# Sequence changes in a nanobody against a STAS domain-containing protein

The target is a STAS domain-containing protein from Methylocystaceae.

Target sequence: MITVRLPEILDIRAASPLAAELLHARGNPLTIDASDVAKVGTQCIQVLLSAHATWTADGLPLNVAHPSETLLDALETLGIPFTKISEQESAK

Starting nanobody, numbered sequentially like the target: QVQLVESGGGVVQPGRSLRLSCAASGFLSNVSLDGWYRQAPGKQRELVASIEIETGETNYADSVKGRFTISRDNSKNTMYLQMNSLKPEDTAVYYCATESKKGGIRSEYWGQGTQVTVSS

Folding the sequences together gives this model.
């Protein structure tokens, strides 16, 4: 089990470090703790989308836990359902 | 692709010693904290020992102070737990964990655990 905790500021400068840490975690079940996210940019959302696709292709779970309101608002603004970044499905 | 693998567990009599090892398969940069945790049946996982990599500062649970020593060999990317004067209450599954920090991102890696049983 691996847990990755996202920082408060997920702007363009965080995209490369985030991608690197997720690459190190690849091959393992993963939980991403998003409780602290207070700013998020499109490039970090793209990294999260790519990570979920990668874990799905690997047949391993990736779950985003405790998503902050800021992260949820950003996904809604972009028209991205939460299930595109997290294994856990929403109830209908 | 980093995984932690524990070794060195086993069954021992009270008063004996064991040395646990935890090796990372693959390279993990920016390691900030190493730790050993344990979980006895029916109990929550608890911190046993930790070591801050930059400072060398160690922290131990009160129940193991003076008996257990955590250490790290940076050249081998391996951490150790020396467990002396073992007691039956030390019986548990022992997990190694490591924390990496880079660019404000904190990652925690956990091994699958190794069983330590202390019994007469």
């Amino acid at each position: 089990m691996i847990t990755v905790r996202l920082p408060e500021i997920l702007d363009i400068r965080a995209a490369s470090p985030l991608a690197a840490e997720l690459l190190h975690a690849r091959g393992n079940p993963l939980t991403i703790d998003a409780s602290d996210v207070a700013k998020v940019g499109t490039q970090c959302i793209q990294v999260l989308l790519s990570a979920h696709a990668t874990w799905t292709a690997d047949g391993l779970p990736l779950n985003v836990a405790h998503p902050s309101e800021t992260l949820l608002d950003a996904l809604e603004t972009l028209g991205i359902p939460f299930t595109k970044i997290s294994e856990q499905e929403s109830a209908k | 692709q980093v995984q932690l693998v524990e070794s060195g567990g086993g069954v021992v009599q009270p008063g004996r010693s064991l040395r646990l090892s935890c090796a990372a398969s693959g390279f993990l940069s920016n390691v900030s904290l190493d730790g050993w945790y344990r979980q006895a049946p029916g109990k929550q996982r608890e911190l046993v020992a930790s070591i801050e990599i930059e400072t060398g500062e160690t922290n131990y649970a009160d129940s193991v102070k003076g008996r257990f020593t955590i250490s790290r060999d940076n050249s081998k990317n391996t951490m150790y737990l020396q467990m002396n004067s073992l007691k039956p209450e030390d019986t548990a599954v022992y997990y190694c964990a490591t924390e990496s920090k880079k660019g404000g991102i904190r990652s925690e890696y956990w091994g699958q655990g190794t069983q330590v049983t202390v019994s007469s």

All structures and binding outcomes here are computational predictions, and none comes from an assay.

## K102R and G103S

In the binder's CDR3 loop, K102 rests against target E21, while G103 grazes target P7 and P17. The K102R/G103S variant, modelled in complex with the target, is seemingly no different as a binder. R102 adds a hydrogen bond to target H24 and S103 settles against target P17, but binder S100 loses its hydrogen bond to E21, perhaps offsetting these gains. The starting nanobody remains the parent sequence.

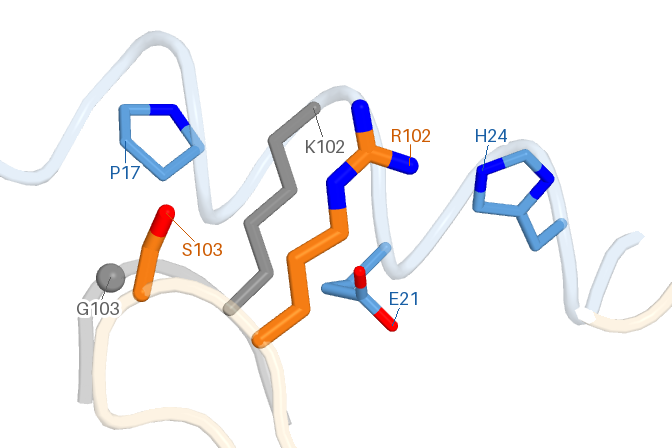
K102R and G103S, with old side chains gray, new ones orange, and target P17, E21 and H24 blue. In every panel, a dashed line is a polar contact in that particular model; the text counts only contacts that most of the models share.

## I105E, R106E and Y109N

In CDR3, I105 lies against target P7, P17, L18 and E21, R106 pairs its backbone with target R5, and Y109 contacts target I2, H24 and A25. The combined change is predicted to hurt binding severely, and no reliable pose emerges. A plausible cause is the negative charge brought to a largely nonpolar patch beside E21, although any of the changes could contribute.

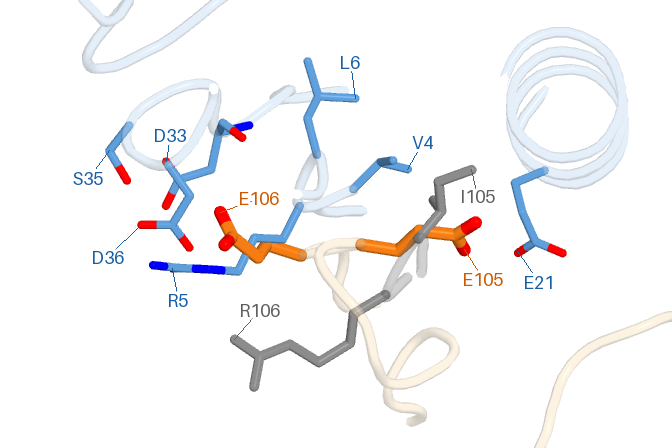
I105E and R106E, laid onto the parent's pose, near target V4, R5, E21 and D36.

## L28N and S107N

Binder L28, in CDR1, brushes target H24, and S107, in CDR3, hydrogen-bonds to target E21. The L28N/S107N variant, as computed, probably binds far less strongly. Its placement is uncertain, so contacts offer no explanation, though asparagine may fit poorly in the space serine occupies.

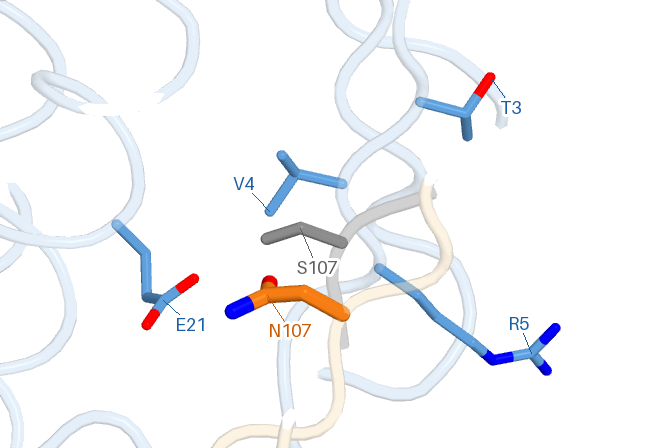
S107N beside target T3, V4, R5 and E21.

## S100E and Y109R

In CDR3, S100 hydrogen-bonds to target E21, while Y109 lies on target I2 and H24 and bonds to the A25 backbone. From what the model says, S100E with Y109R likely diminishes binding greatly. No dependable complex forms. Repulsion from E21, loss of the aromatic ring, or both may be responsible.

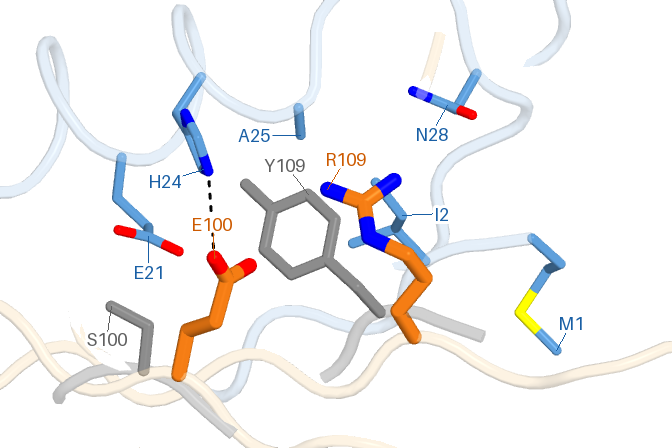
S100E and Y109R with target I2, E21, H24 and A25.

## I105A and Y109M

This design changes binder I105, which covers the patch around target L18, and Y109, which reaches target I2. The variant is expected to lose much of its affinity and has no settled pose. Alanine shortens one side chain and methionine removes the other's ring, so packing plausibly suffers at either site.

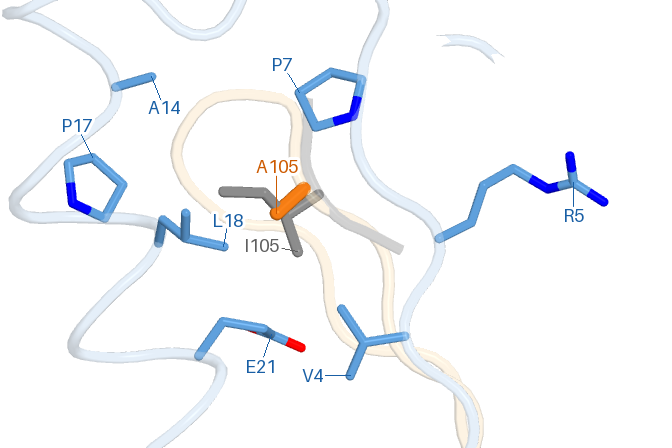
I105A facing target P7, P17, L18 and E21.

## L28D, S29P and I105L

Binder L28 and S29 only skim target H24, whereas I105 sits against the L18 patch. Modelled with the target, this variant is seemingly a far weaker binder and cannot be placed reliably. Leucine preserves hydrophobicity, so isoleucine's shape may matter, but the charge and proline in CDR1 could equally be responsible.

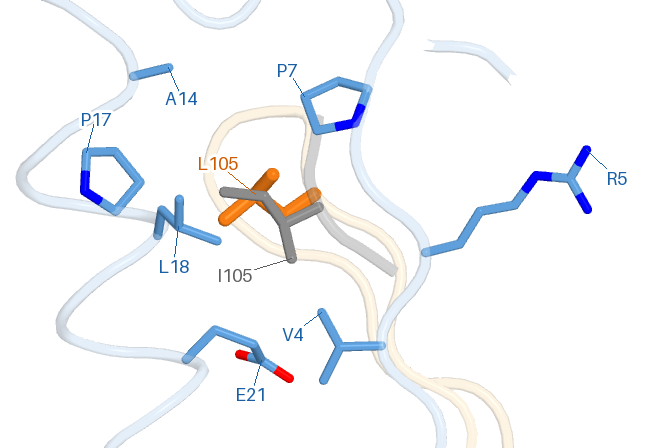
I105L facing target P7, P17, L18 and E21.

## G103S, S107T and E108T

The parent sequence is still the starting one, in which G103 grazes target P7 and P17, S107 bonds to target E21, and E108 pairs its backbone with target T3. The combined change is predicted to help binding, and this design becomes the parent sequence.

S103 now packs against target P17 and T107 against target V4. T108 keeps the backbone pairing, and framework W110 gains a hydrogen bond to T3. Binder positions 100 and 107 lose their bonds to E21, and binder V2 loses those to target H24 and N28. Threonine favors extended backbones and may steady CDR3 along the target's strand, though no change is isolated here.

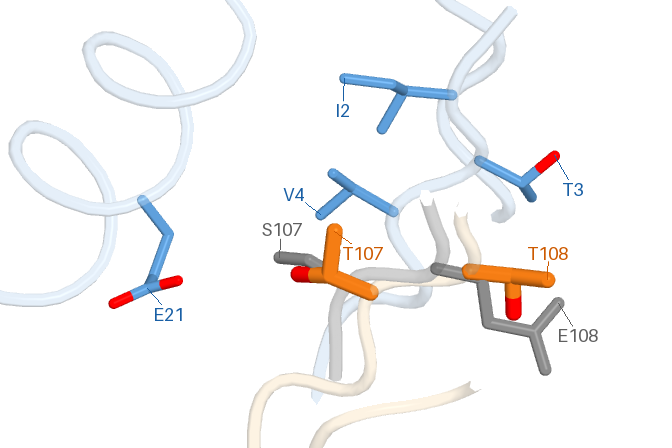
S107T and E108T alongside target I2, T3, V4 and E21.

## N30G, L33A and T107S

Binder N30 and L33, in CDR1, make no persistent target contact, while T107 rests on target V4. The variant probably binds less strongly, according to the prediction. S107 only brushes V4, and R106 stops packing against target R5, although K102 gains a salt bridge to target E21. The missing threonine methyl is a likely contributor.

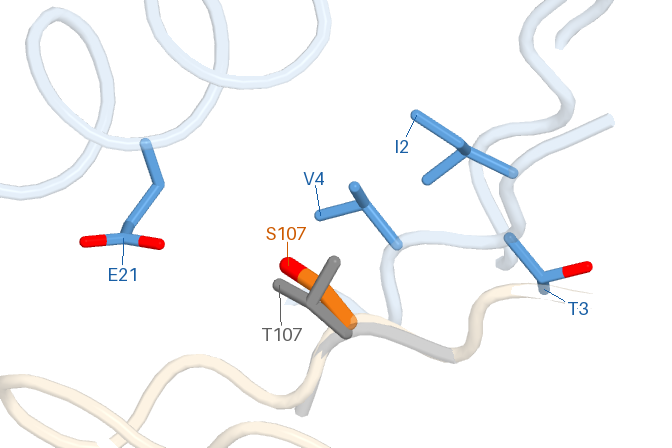
T107S near target T3, V4 and E21.

## G104Y, R106D and Y109T

Binder G104 skims target R5 and P7, R106 lies along R5 and forms a salt bridge with target D36, and Y109 covers target I2. The model suggests that these changes likely diminish binding sharply. D106 retains only the backbone bond to R5, T109 scarcely reaches I2, and Y104 merely grazes P7. Lost packing and the lost salt bridge apparently outweigh any relief of charge repulsion from R5.

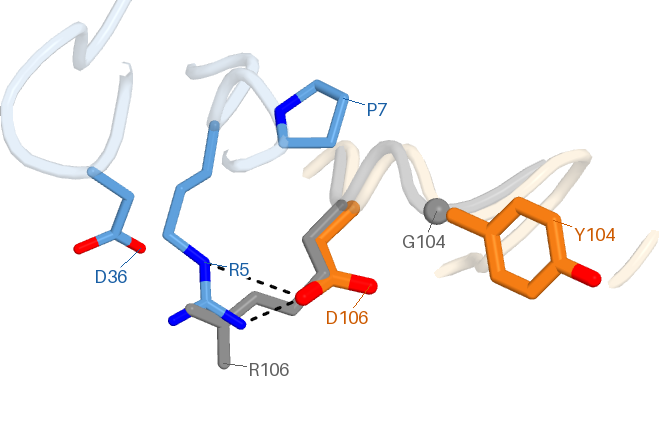
R106D and G104Y with target R5, P7 and D36.

## S103T and I105V

Binder S103 touches target P17, and I105 spans target P7, P17, L18 and E21. The S103T/I105V variant is expected to lose affinity. T103 still meets P17, but V105 retains only E21, suggesting that valine is too short to fill the nonpolar patch.

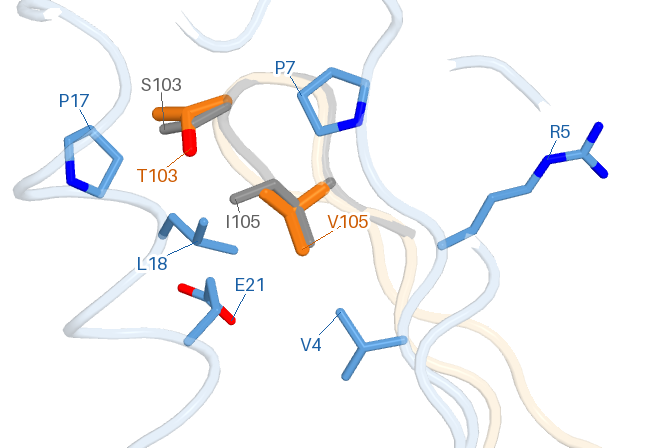
I105V and S103T with target P7, P17, L18 and E21.

## G104P, I105D and R106G

Binder G104 lies near target P7, I105 fills the adjoining patch, and R106 engages target R5 and D36. In the modelled complex, this variant is seemingly a much weaker binder, with no trustworthy pose. Aspartate suits a nonpolar surface poorly, and the flanking proline and glycine may disturb strand pairing.

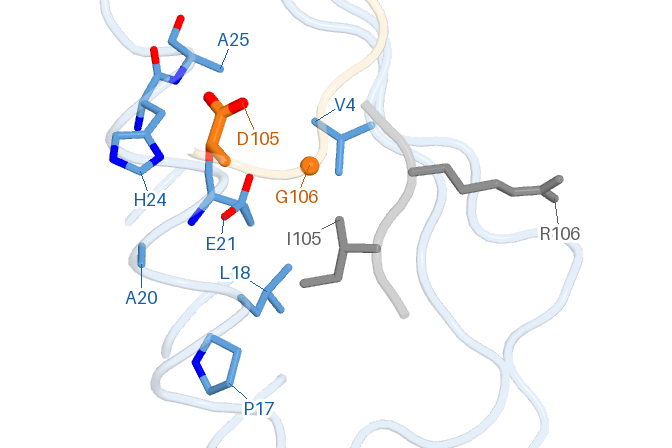
I105D and R106G, laid onto the parent's pose, near target V4, P17, L18 and E21.

## S29P and K102R

Binder S29 has no lasting target contact, and K102 leans on target E21. The paired change is computed to be neutral for binding and is not kept. R102 forms a salt bridge with E21 and a hydrogen bond with target H24, while binder T107 bonds to E21 and binder Q1 to the backbone of target R26. The contacts do not explain why no gain follows.

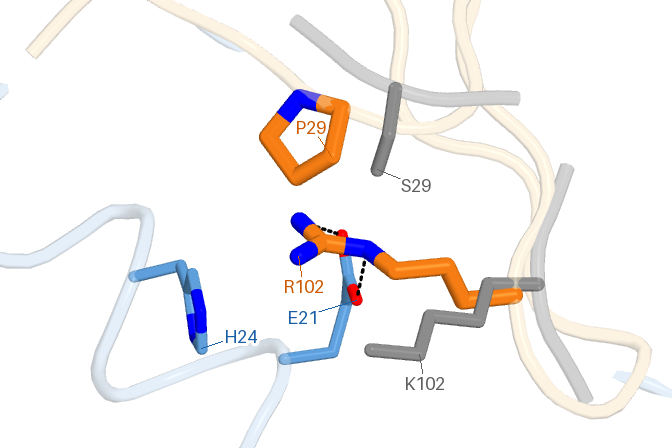
K102R and S29P with target E21 and H24.

## S100T and K102R

Binder S100 has no stable target contact in this parent sequence, and K102 rests on target E21. As modelled, the S100T/K102R variant probably binds more strongly, and it becomes the parent sequence. R102 again pairs with E21 and bonds to target H24, T107 bonds to E21, and T100 lightly touches it. Since both earlier designs with K102R are predicted to be neutral, the gain may depend on T100 or on the combination.

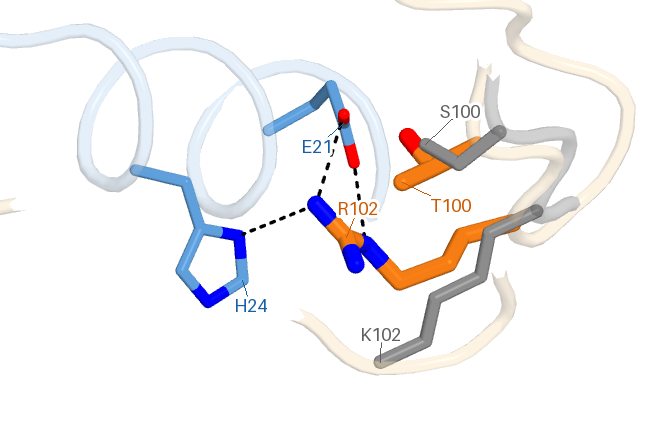
K102R and S100T with target E21 and H24.

## L28I and I53T

Neither L28 in CDR1 nor I53 in CDR2 consistently touches the target. From what the model says, L28I with I53T likely has no effect on binding. The new residues also stay clear of the target, which may explain the result, and neither is kept.

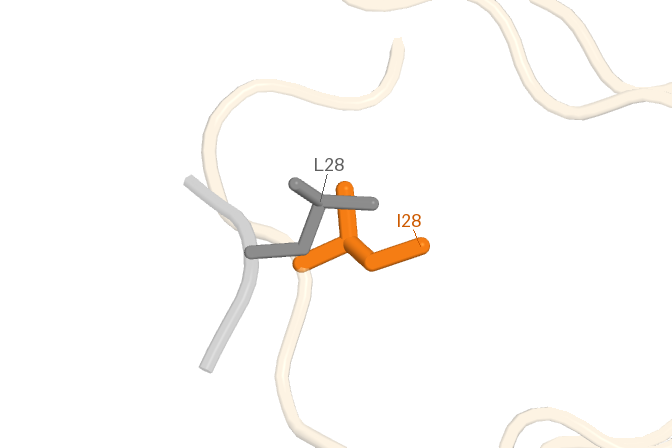
L28I, with no target residue close enough to draw.

## N30G, G104D and T107V

Binder N30 is off the interface, G104 grazes target P7, and T107 both rests on target V4 and bonds to target E21. The variant is expected to lose affinity. V107 packs against both residues but lacks the hydroxyl for that bond, and binder S103 loses its packing against target P17. Either loss may matter, as may replacing a flexible loop glycine.

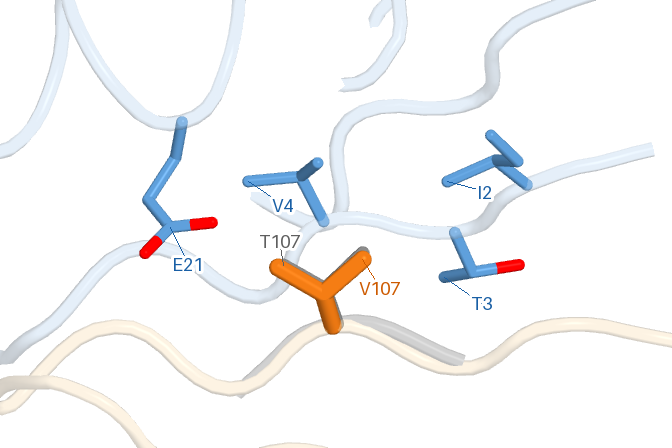
T107V near target T3, V4 and E21.

## L33A and D34L

Binder L33 and D34, in CDR1, have no sustained target contact. The L33A/D34L variant, modelled with the target, is seemingly a stronger binder and becomes the parent sequence. Neither new residue engages the target, so contacts do not explain the gain, though an indirect effect on how CDR3 is supported is possible.

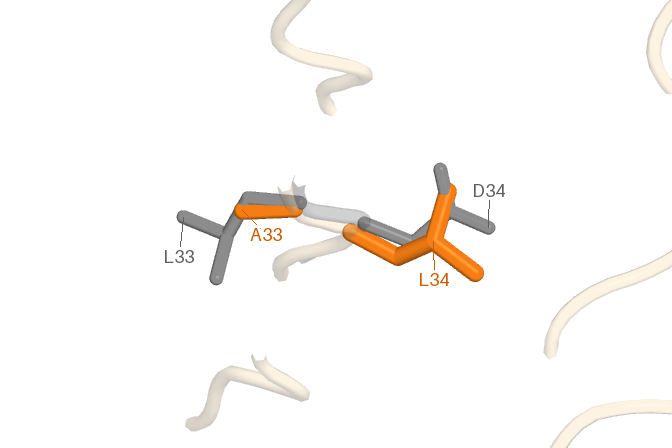
L33A and D34L, with no target residue near enough to show.

## T55S and K101L

T55 in CDR2 and K101 in CDR3 both lack regular target contact. The paired change is predicted to be neutral for binding and is not carried forward. S55 and L101 find no partners on the target either, probably leaving the interface undisturbed.

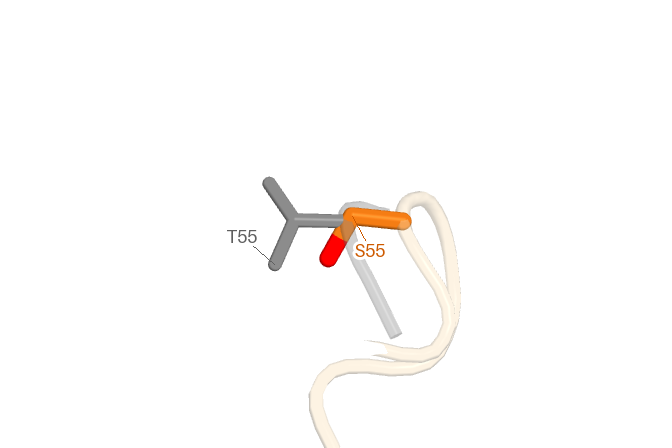
T55S, with no target residue within drawing distance.

## N30G, S32I and E57A

N30 and S32 in CDR1 and E57 in CDR2 lie outside the interface. In the prediction, this variant probably binds as strongly as the parent sequence, which is retained. The replacements likewise make no lasting contact, which may be why they are tolerated.

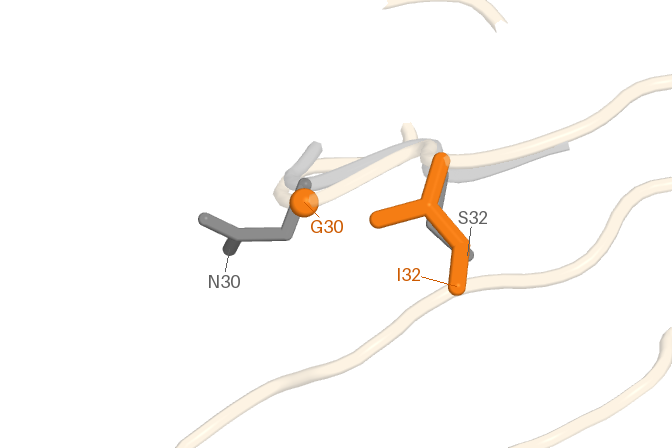
N30G and S32I, with no target residue close enough to appear.

## The final design: L33A, D34L, S100T, K102R, G103S, S107T and E108T

The best design overall combines these changes. It is predicted to bind far better than the starting nanobody, through a confidently modelled interface.

Final sequence: QVQLVESGGGVVQPGRSLRLSCAASGFLSNVSALGWYRQAPGKQRELVASIEIETGETNYADSVKGRFTISRDNSKNTMYLQMNSLKPEDTAVYYCATETKRSGIRTTYWGQGTQVTVSS

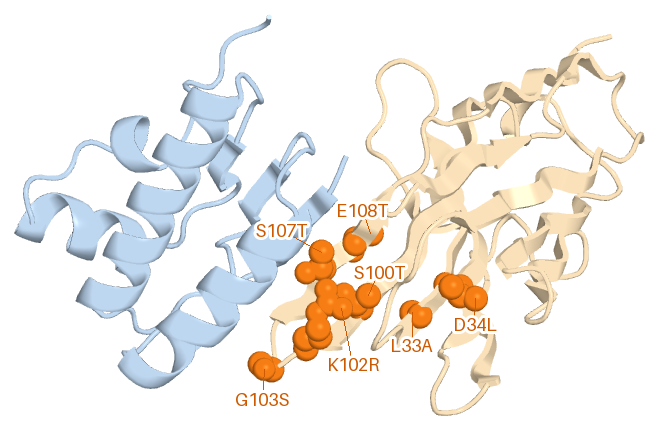
The whole final complex, with the target pale blue, the binder pale orange, and side chains that differ from the start as orange spheres.

The predictions favor a binder whose CDR3 runs along the target's N-terminal strand, with the backbones of R106, T108 and framework W110 pairing with target R5, T3 and M1. They favor isoleucine at binder position 105 for the patch formed by target P7, P17 and L18, and tyrosine at 109 over target I2. At 107 they favor threonine, which offers a methyl toward target V4 and a hydroxyl to target E21. A small serine at 103 meets P17, and arginine at 102, accompanied by threonine at 100, complements E21. Away from the interface, binder A33 and L34 are favored together.

The predictions argue against shortening or charging binder position 105, replacing R106 with an acidic residue or glycine, removing the ring at 109, and giving up either the methyl or the hydroxyl at 107. Because every design combines several changes, these preferences for single positions remain inferences.